The target is PirA: MSNNIKHETDYSHDWTVEPNGGVTEVDSKHTPIIPEVGRSVDIENTGRGELTIQYQWGAPFMAGGWKVAKSHVVQRDETYHLQRPDNAFYHQRIVVINNGASRGFCTIYYH

The starting antibody Fv, numbered sequentially along its heavy (HC) and light (LC) chains: VH: EVKLEESGGGLVQPGGSMKLSCVASGFTSSDYYMNWVRQSPEKGLEWVAEIKVSSKGDVTYYAESVKGRFTISSDKSKRSVYLQMNNLRAEDTGIYFCSLEIDVYDYWGQGTLVTVSS VL: QAVVTQESALTTSPGETVTLTCRSSTGAITTTRPVNWVQEKPDHLFTGLIGGGNDRVPGVPARFSGSLIGDKAALTITGAQTDDEAIYFCALRSNKRQVFGGGTKLTVL

All structures here, and all verdicts on whether a substitution helps or hurts binding, are computed rather than measured.

Q: The first round is HC M34I + V104T. HC M34 has no stable contact with PirA, while HC V104 rests against PirA R48 and forms a backbone hydrogen bond to it. How does the variant compare with the start?

A: It is predicted to bind better and becomes the running best. HC T104 touches PirA R48 and S102, though the backbone bond and HC D106's salt bridge to R48 disappear. Threonine may suit these polar loops, but either substitution could be responsible.

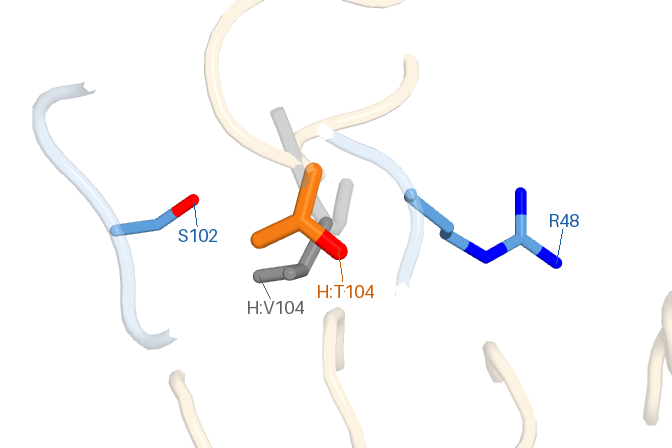
HC V104T near PirA R48 and S102, with the old side chain gray, the new one orange and target residues blue. Each close-up shows one of several predicted models, with close polar atoms joined by dashes; the text counts only contacts that most of the models share.

Q: LC T32 hydrogen-bonds to PirA D14, touches F105 and makes a backbone bond to T46. HC I34 and LC G53 lack stable contacts. What does HC I34M + LC T32R + LC G53I do?

A: It ranks lower. LC R32 keeps PirA T46 but loses D14 and F105, while LC I53 reaches F105. The arginine finds no charged partner, which may leave the lost hydrogen bond uncompensated.

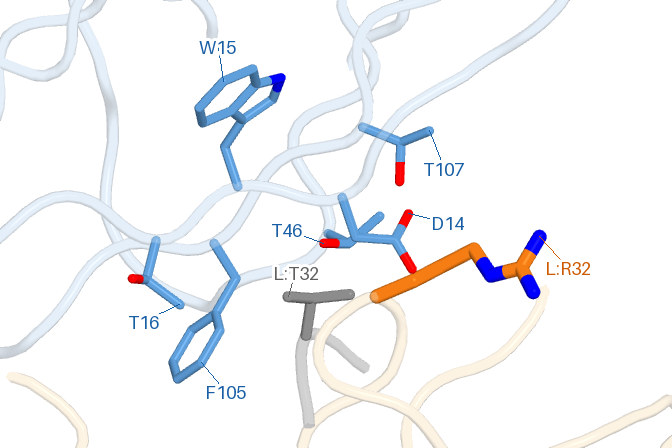
LC T32R near PirA D14, T46 and F105.

Q: What about LC T32R + G53I + Q98N, which keeps HC I34 and shortens a glutamine that grazes PirA R48?

A: This too is predicted to bind worse. LC R32 now forms a salt bridge with PirA E44 and a hydrogen bond to Y109, but LC I53 finds no stable contact. LC N36 and R93 lose their packing against PirA R48, possibly offsetting the gains.

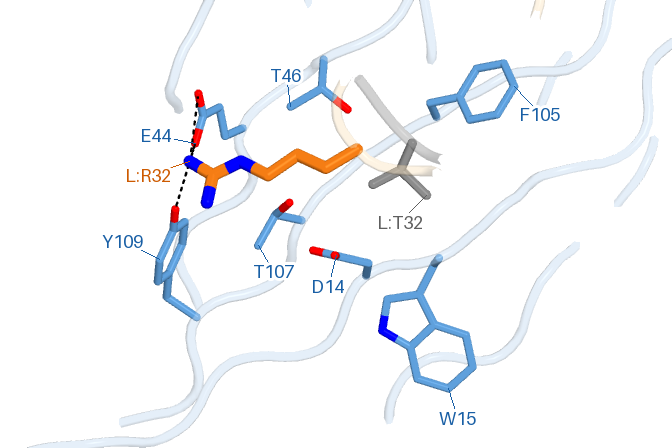
LC T32R near PirA E44, T46 and Y109.

Q: HC Y33 lies against PirA R76, LC R33 pairs with PirA E44, and LC G52 brushes PirA F105. How does HC Y33E + LC R33Y + LC G52L fare?

A: It ranks far lower, and the antibody cannot be placed reliably. Losing aromatic packing and a salt bridge while crowding a glycine site is a plausible cause.

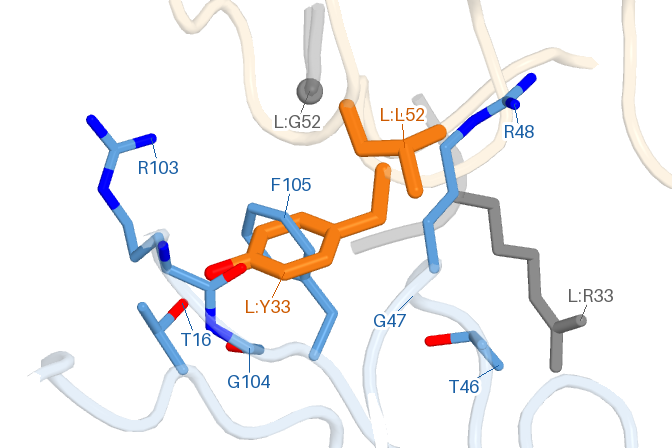
LC R33Y + G52L laid onto the earlier pose, near PirA T46 and F105.

Q: Suppose only LC T32R + Q98N is made, replacing the threonine at PirA D14 and the glutamine beside R48. What happens?

A: The pair is computed to be unfavorable. LC R32 pairs with PirA E44 and hydrogen-bonds to T107 and Y109, while LC N98 only skims PirA R48. These contacts do not explain the drop.

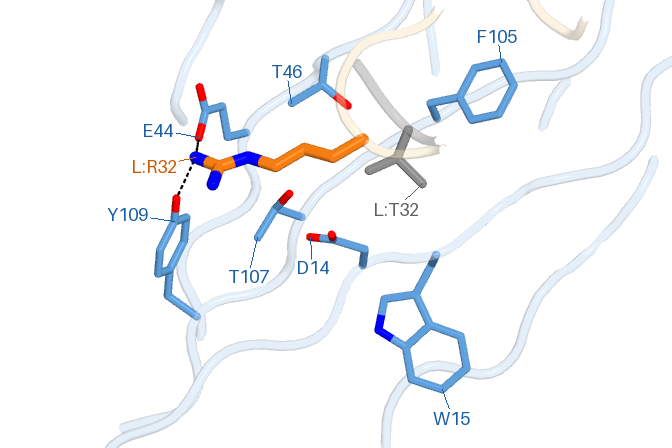
LC T32R near PirA E44, T107 and Y109.

Q: HC S29 has no stable contact, HC T104 touches PirA R48 and S102, and LC Q98 grazes that same arginine. Where does HC S29P + HC T104V + LC Q98N rank?

A: It ranks lower. HC V104 retains only PirA S102. Losing the threonine hydroxyl may matter, as may stiffening the first HC loop with proline.

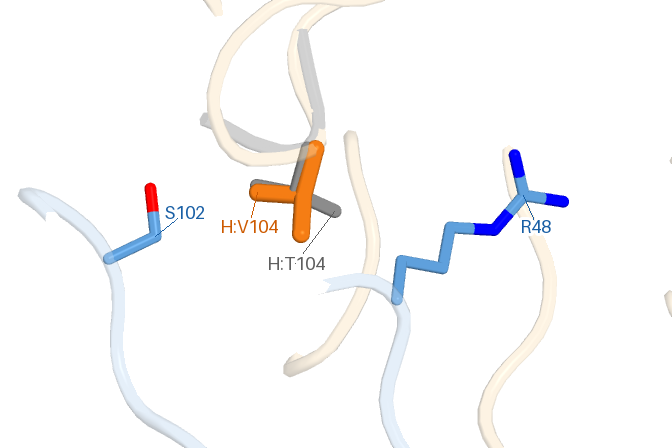
HC T104V near PirA R48 and S102.

Q: The next round is HC Y33K + LC T31R + LC D55Y. The old residues respectively lean on PirA R76, brush F105 and pair with R103. What is the effect?

A: It is predicted to bind far worse, with no trustworthy placement. All three substitutions make the binder more positive, so repulsion from PirA R76 and R103 is a reasonable inference.

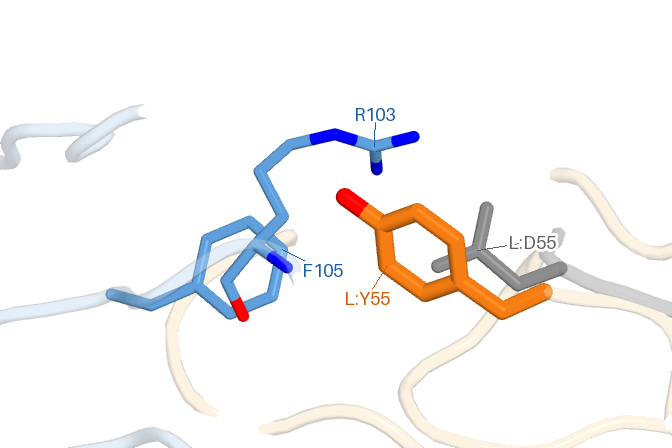
LC D55Y laid onto the earlier pose, near PirA R103 and F105.

Q: LC T31 grazes PirA F105, LC P34 rests against it, and LC T32 engages PirA D14, T46 and F105. Does LC T31S + T32L + P34R help or hurt?

A: The variant ranks lower. LC R34 forms salt bridges with PirA E44 and D77, but the antibody shifts, LC S31 and L32 hold no contacts, and LC R33 loses PirA E44. The new arginine seems to displace its neighbor.

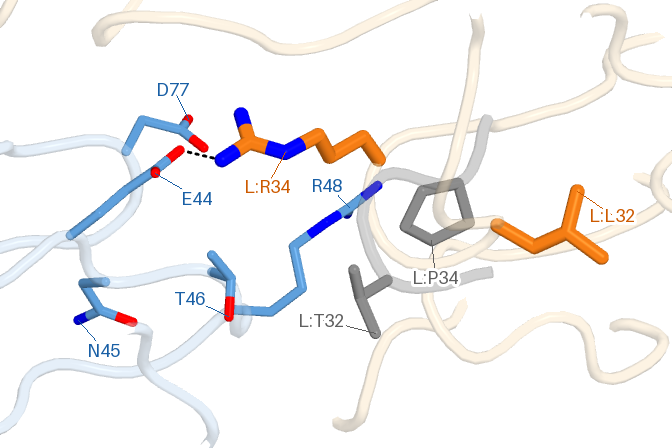
LC T32L + P34R near PirA E44 and D77, with the old binder laid onto the new pose.

Q: Consider HC S29F + LC T32R + LC Q98N. The serine has no stable contact, the threonine bonds to PirA D14 and T46, and the glutamine skims R48. What results?

A: Binding is predicted to be better, and all three join the running best. LC R32 pairs with both PirA D14 and E44 and hydrogen-bonds to T107, while LC N98 hydrogen-bonds to PirA R48. Since the LC pair alone ranks lower, HC S29F makes the difference here. The phenylalanine has no stable target contact, so it may act through loop shape.

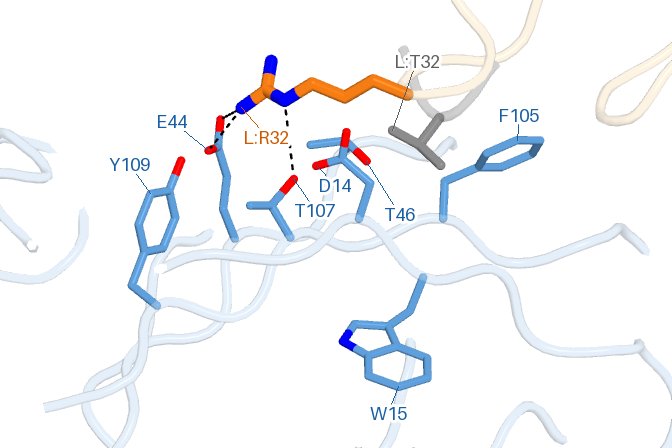
LC T32R near PirA D14, E44 and T107.

Q: HC F29P + HC I34M + LC R32S changes two noncontacting residues and the arginine spanning PirA D14 and E44. How does it compare?

A: It ranks far lower. LC S32 still touches PirA D14 and keeps the backbone bond to T46, but is short and uncharged. The lost salt bridges probably contribute, perhaps alongside altered HC loop shape.

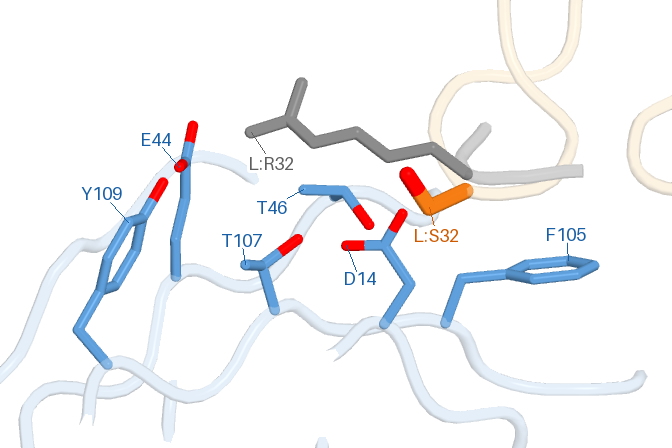
LC R32S near PirA D14, E44 and T46.

Q: LC P34 sits against PirA G47 and F105. LC R93 pairs with PirA D77 but lies near the positive R48 and R76. Is LC P34W + R93L favorable?

A: It is computed to be unfavorable. LC W34 keeps PirA F105 and LC L93 touches both target arginines, but the antibody shifts. The D77 bridge is gone, as is HC E101's bridge to PirA R76, and these losses may outweigh any relief from repulsion.

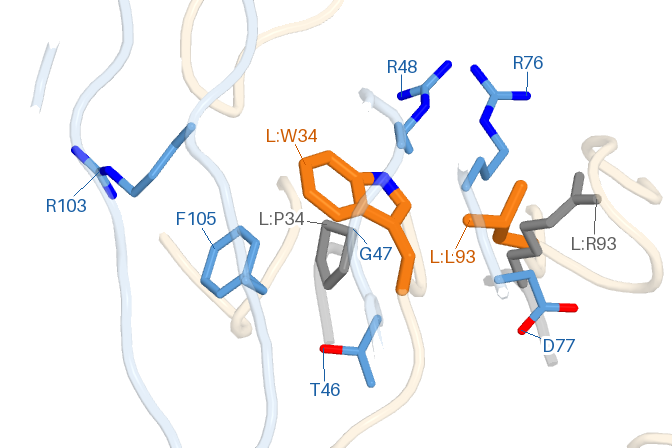
LC P34W + R93L near PirA R48, R76, D77 and F105.

Q: HC E101 forms salt bridges with PirA R48 and R76, and LC P34 contacts PirA G47 and F105. What follows from HC E101Q + LC P34I?

A: Predicted binding is far worse, and no dependable arrangement emerges. Neutralizing the partner of two arginines is a likely cause, although losing the proline could also distort its loop.

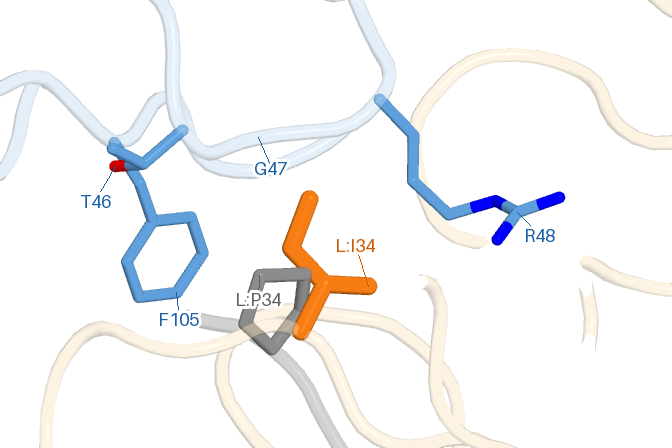
LC P34I laid onto the earlier pose, near PirA G47 and F105.

Q: LC R32L + P34R + K96R replaces the arginine at PirA D14 and E44, the proline at G47 and F105, and a lysine touching D77. How does this round go?

A: The design ranks far lower. In a shifted pose, LC L32 has no stable contact and LC R96 only glancing ones. LC R34 takes PirA E44 and D77 while LC R33 loses its bridge, again suggesting competition for one carboxylate.

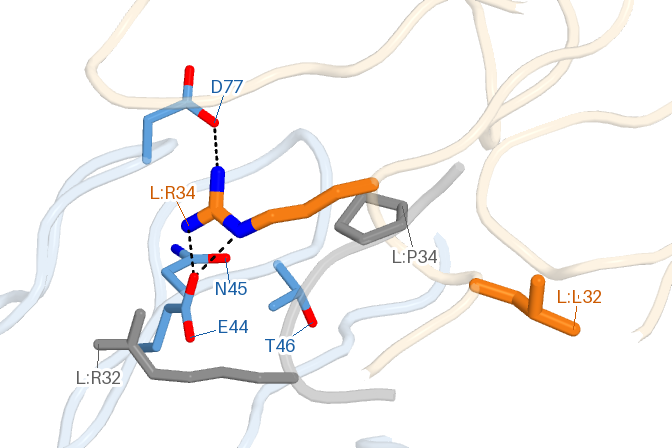
LC R32L + P34R near PirA E44 and D77, with the old binder laid onto the new pose.

Q: What if LC K96 stays and the noncontacting HC S30 changes instead, giving HC S30D + LC R32L + LC P34R?

A: This is also computed to be strongly unfavorable. HC D30 and LC L32 find no partners, LC R34 again replaces LC R33 at PirA E44, and the shifted antibody loses HC K52's bridge to PirA E50. The shared LC pair is the likeliest cause.

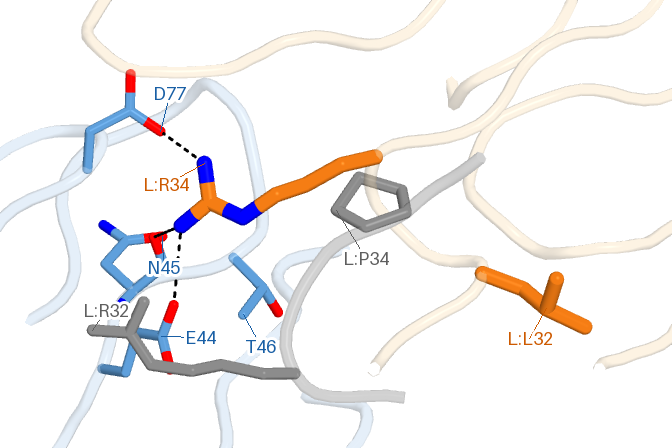
LC R32L + P34R near PirA E44, T46 and D77, with the old binder laid onto the new pose.

Q: HC Y33 lies against PirA R76, HC T104 now lacks a stable contact, and LC G53 skims PirA R103 and F105. How does HC Y33F + HC T104A + LC G53I fare?

A: It ranks higher and becomes the running best. HC F33 keeps PirA R76 without a hydroxyl, LC I53 meets PirA F105, and LC N36 gains a hydrogen bond to PirA R48. Added nonpolar packing may help, but LC G53I also appears in two lower-ranking variants, so any benefit seems to depend on context.

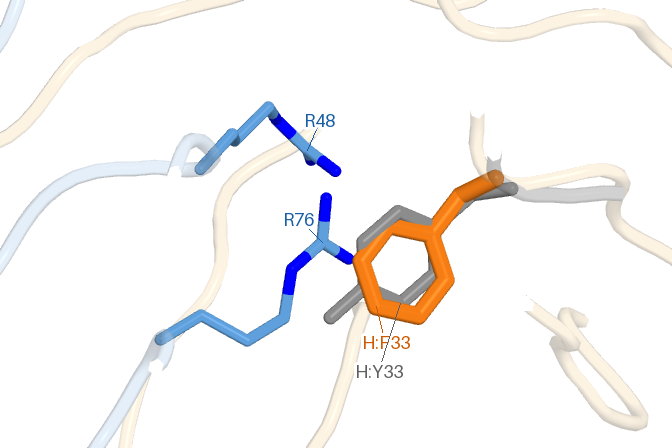
HC Y33F near PirA R48 and R76.

Q: In HC K52N + LC R33W + LC N36S, the old residues respectively pair with PirA E50, pair with E44 and hydrogen-bond to R48. What is expected?

A: It is predicted to bind far worse, with its position on PirA uncertain. Removing three polar links together probably costs more than tryptophan's bulk can repay.

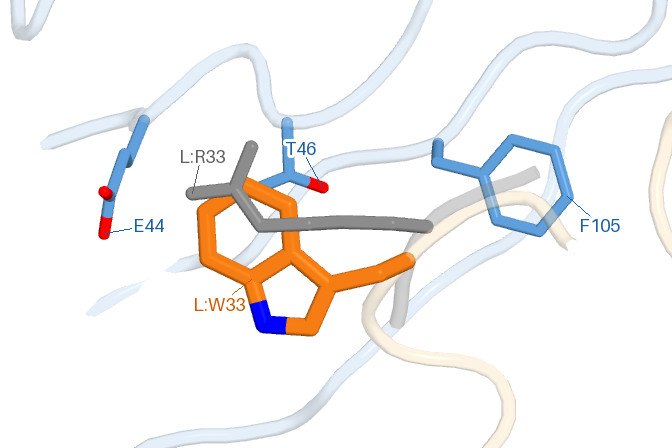
LC R33W near PirA E44, T46 and F105.

Q: LC I53 touches PirA F105, and LC R93 pairs with PirA D77 beside R48 and R76. Where does LC I53H + R93I rank?

A: It ranks lower. LC H53 keeps PirA F105, while LC I93 touches PirA R48 and gives up D77. As with leucine there, the lost salt bridge may matter more than the repulsion removed, though neither substitution is tested alone.

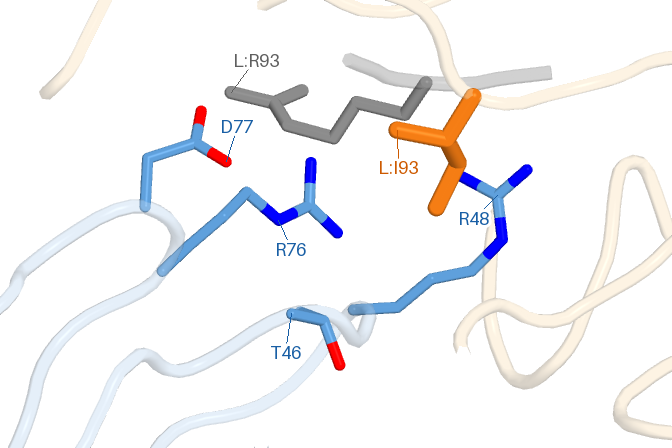
LC R93I near PirA R48, R76 and D77.

The overall best carries HC S29F + Y33F + M34I + V104A and LC T32R + G53I + Q98N. It is predicted to bind far better than the start, with a confidently modelled interface.

Its sequence is: VH: EVKLEESGGGLVQPGGSMKLSCVASGFTFSDYFINWVRQSPEKGLEWVAEIKVSSKGDVTYYAESVKGRFTISSDKSKRSVYLQMNNLRAEDTGIYFCSLEIDAYDYWGQGTLVTVSS VL: QAVVTQESALTTSPGETVTLTCRSSTGAITTRRPVNWVQEKPDHLFTGLIGGINDRVPGVPARFSGSLIGDKAALTITGAQTDDEAIYFCALRSNKRNVFGGGTKLTVL

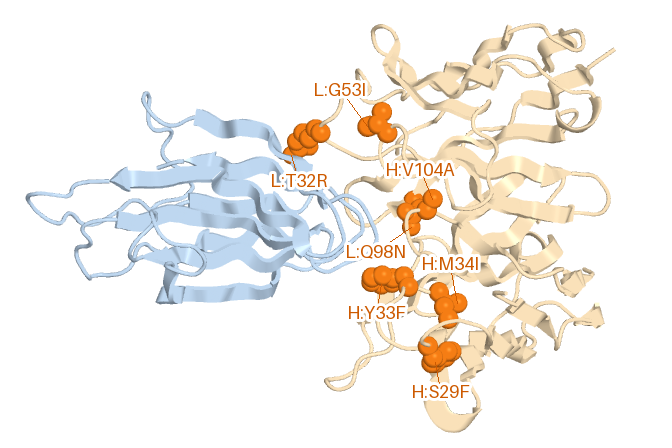
The final complex, with PirA pale blue, the binder pale orange and side chains that differ from the start as orange spheres.

The predictions favor matching PirA's charges patch by patch. Its acids take positive partners: LC R32 at D14 and E44, LC R33 at E44, LC R93 at D77, and HC K52 at E50. Its arginines take carboxylates: HC E101 at R48 and R76, HC E50 at R76, and LC D55 at R103. The short amides LC N36 and N98 add hydrogen bonds to PirA R48.

For packing, the models favor an aromatic ring at HC 33 against PirA R76, with proline at LC 34 and perhaps isoleucine at LC 53 against PirA F105. Residues outside the interface count too, since LC R32 comes out ahead only alongside HC F29. Judging from combined substitutions, the predictions disfavor trading salt bridges for hydrophobic bulk, adding positive charge near PirA R76 and R103, and combining leucine at LC 32 with a competing arginine at LC 34.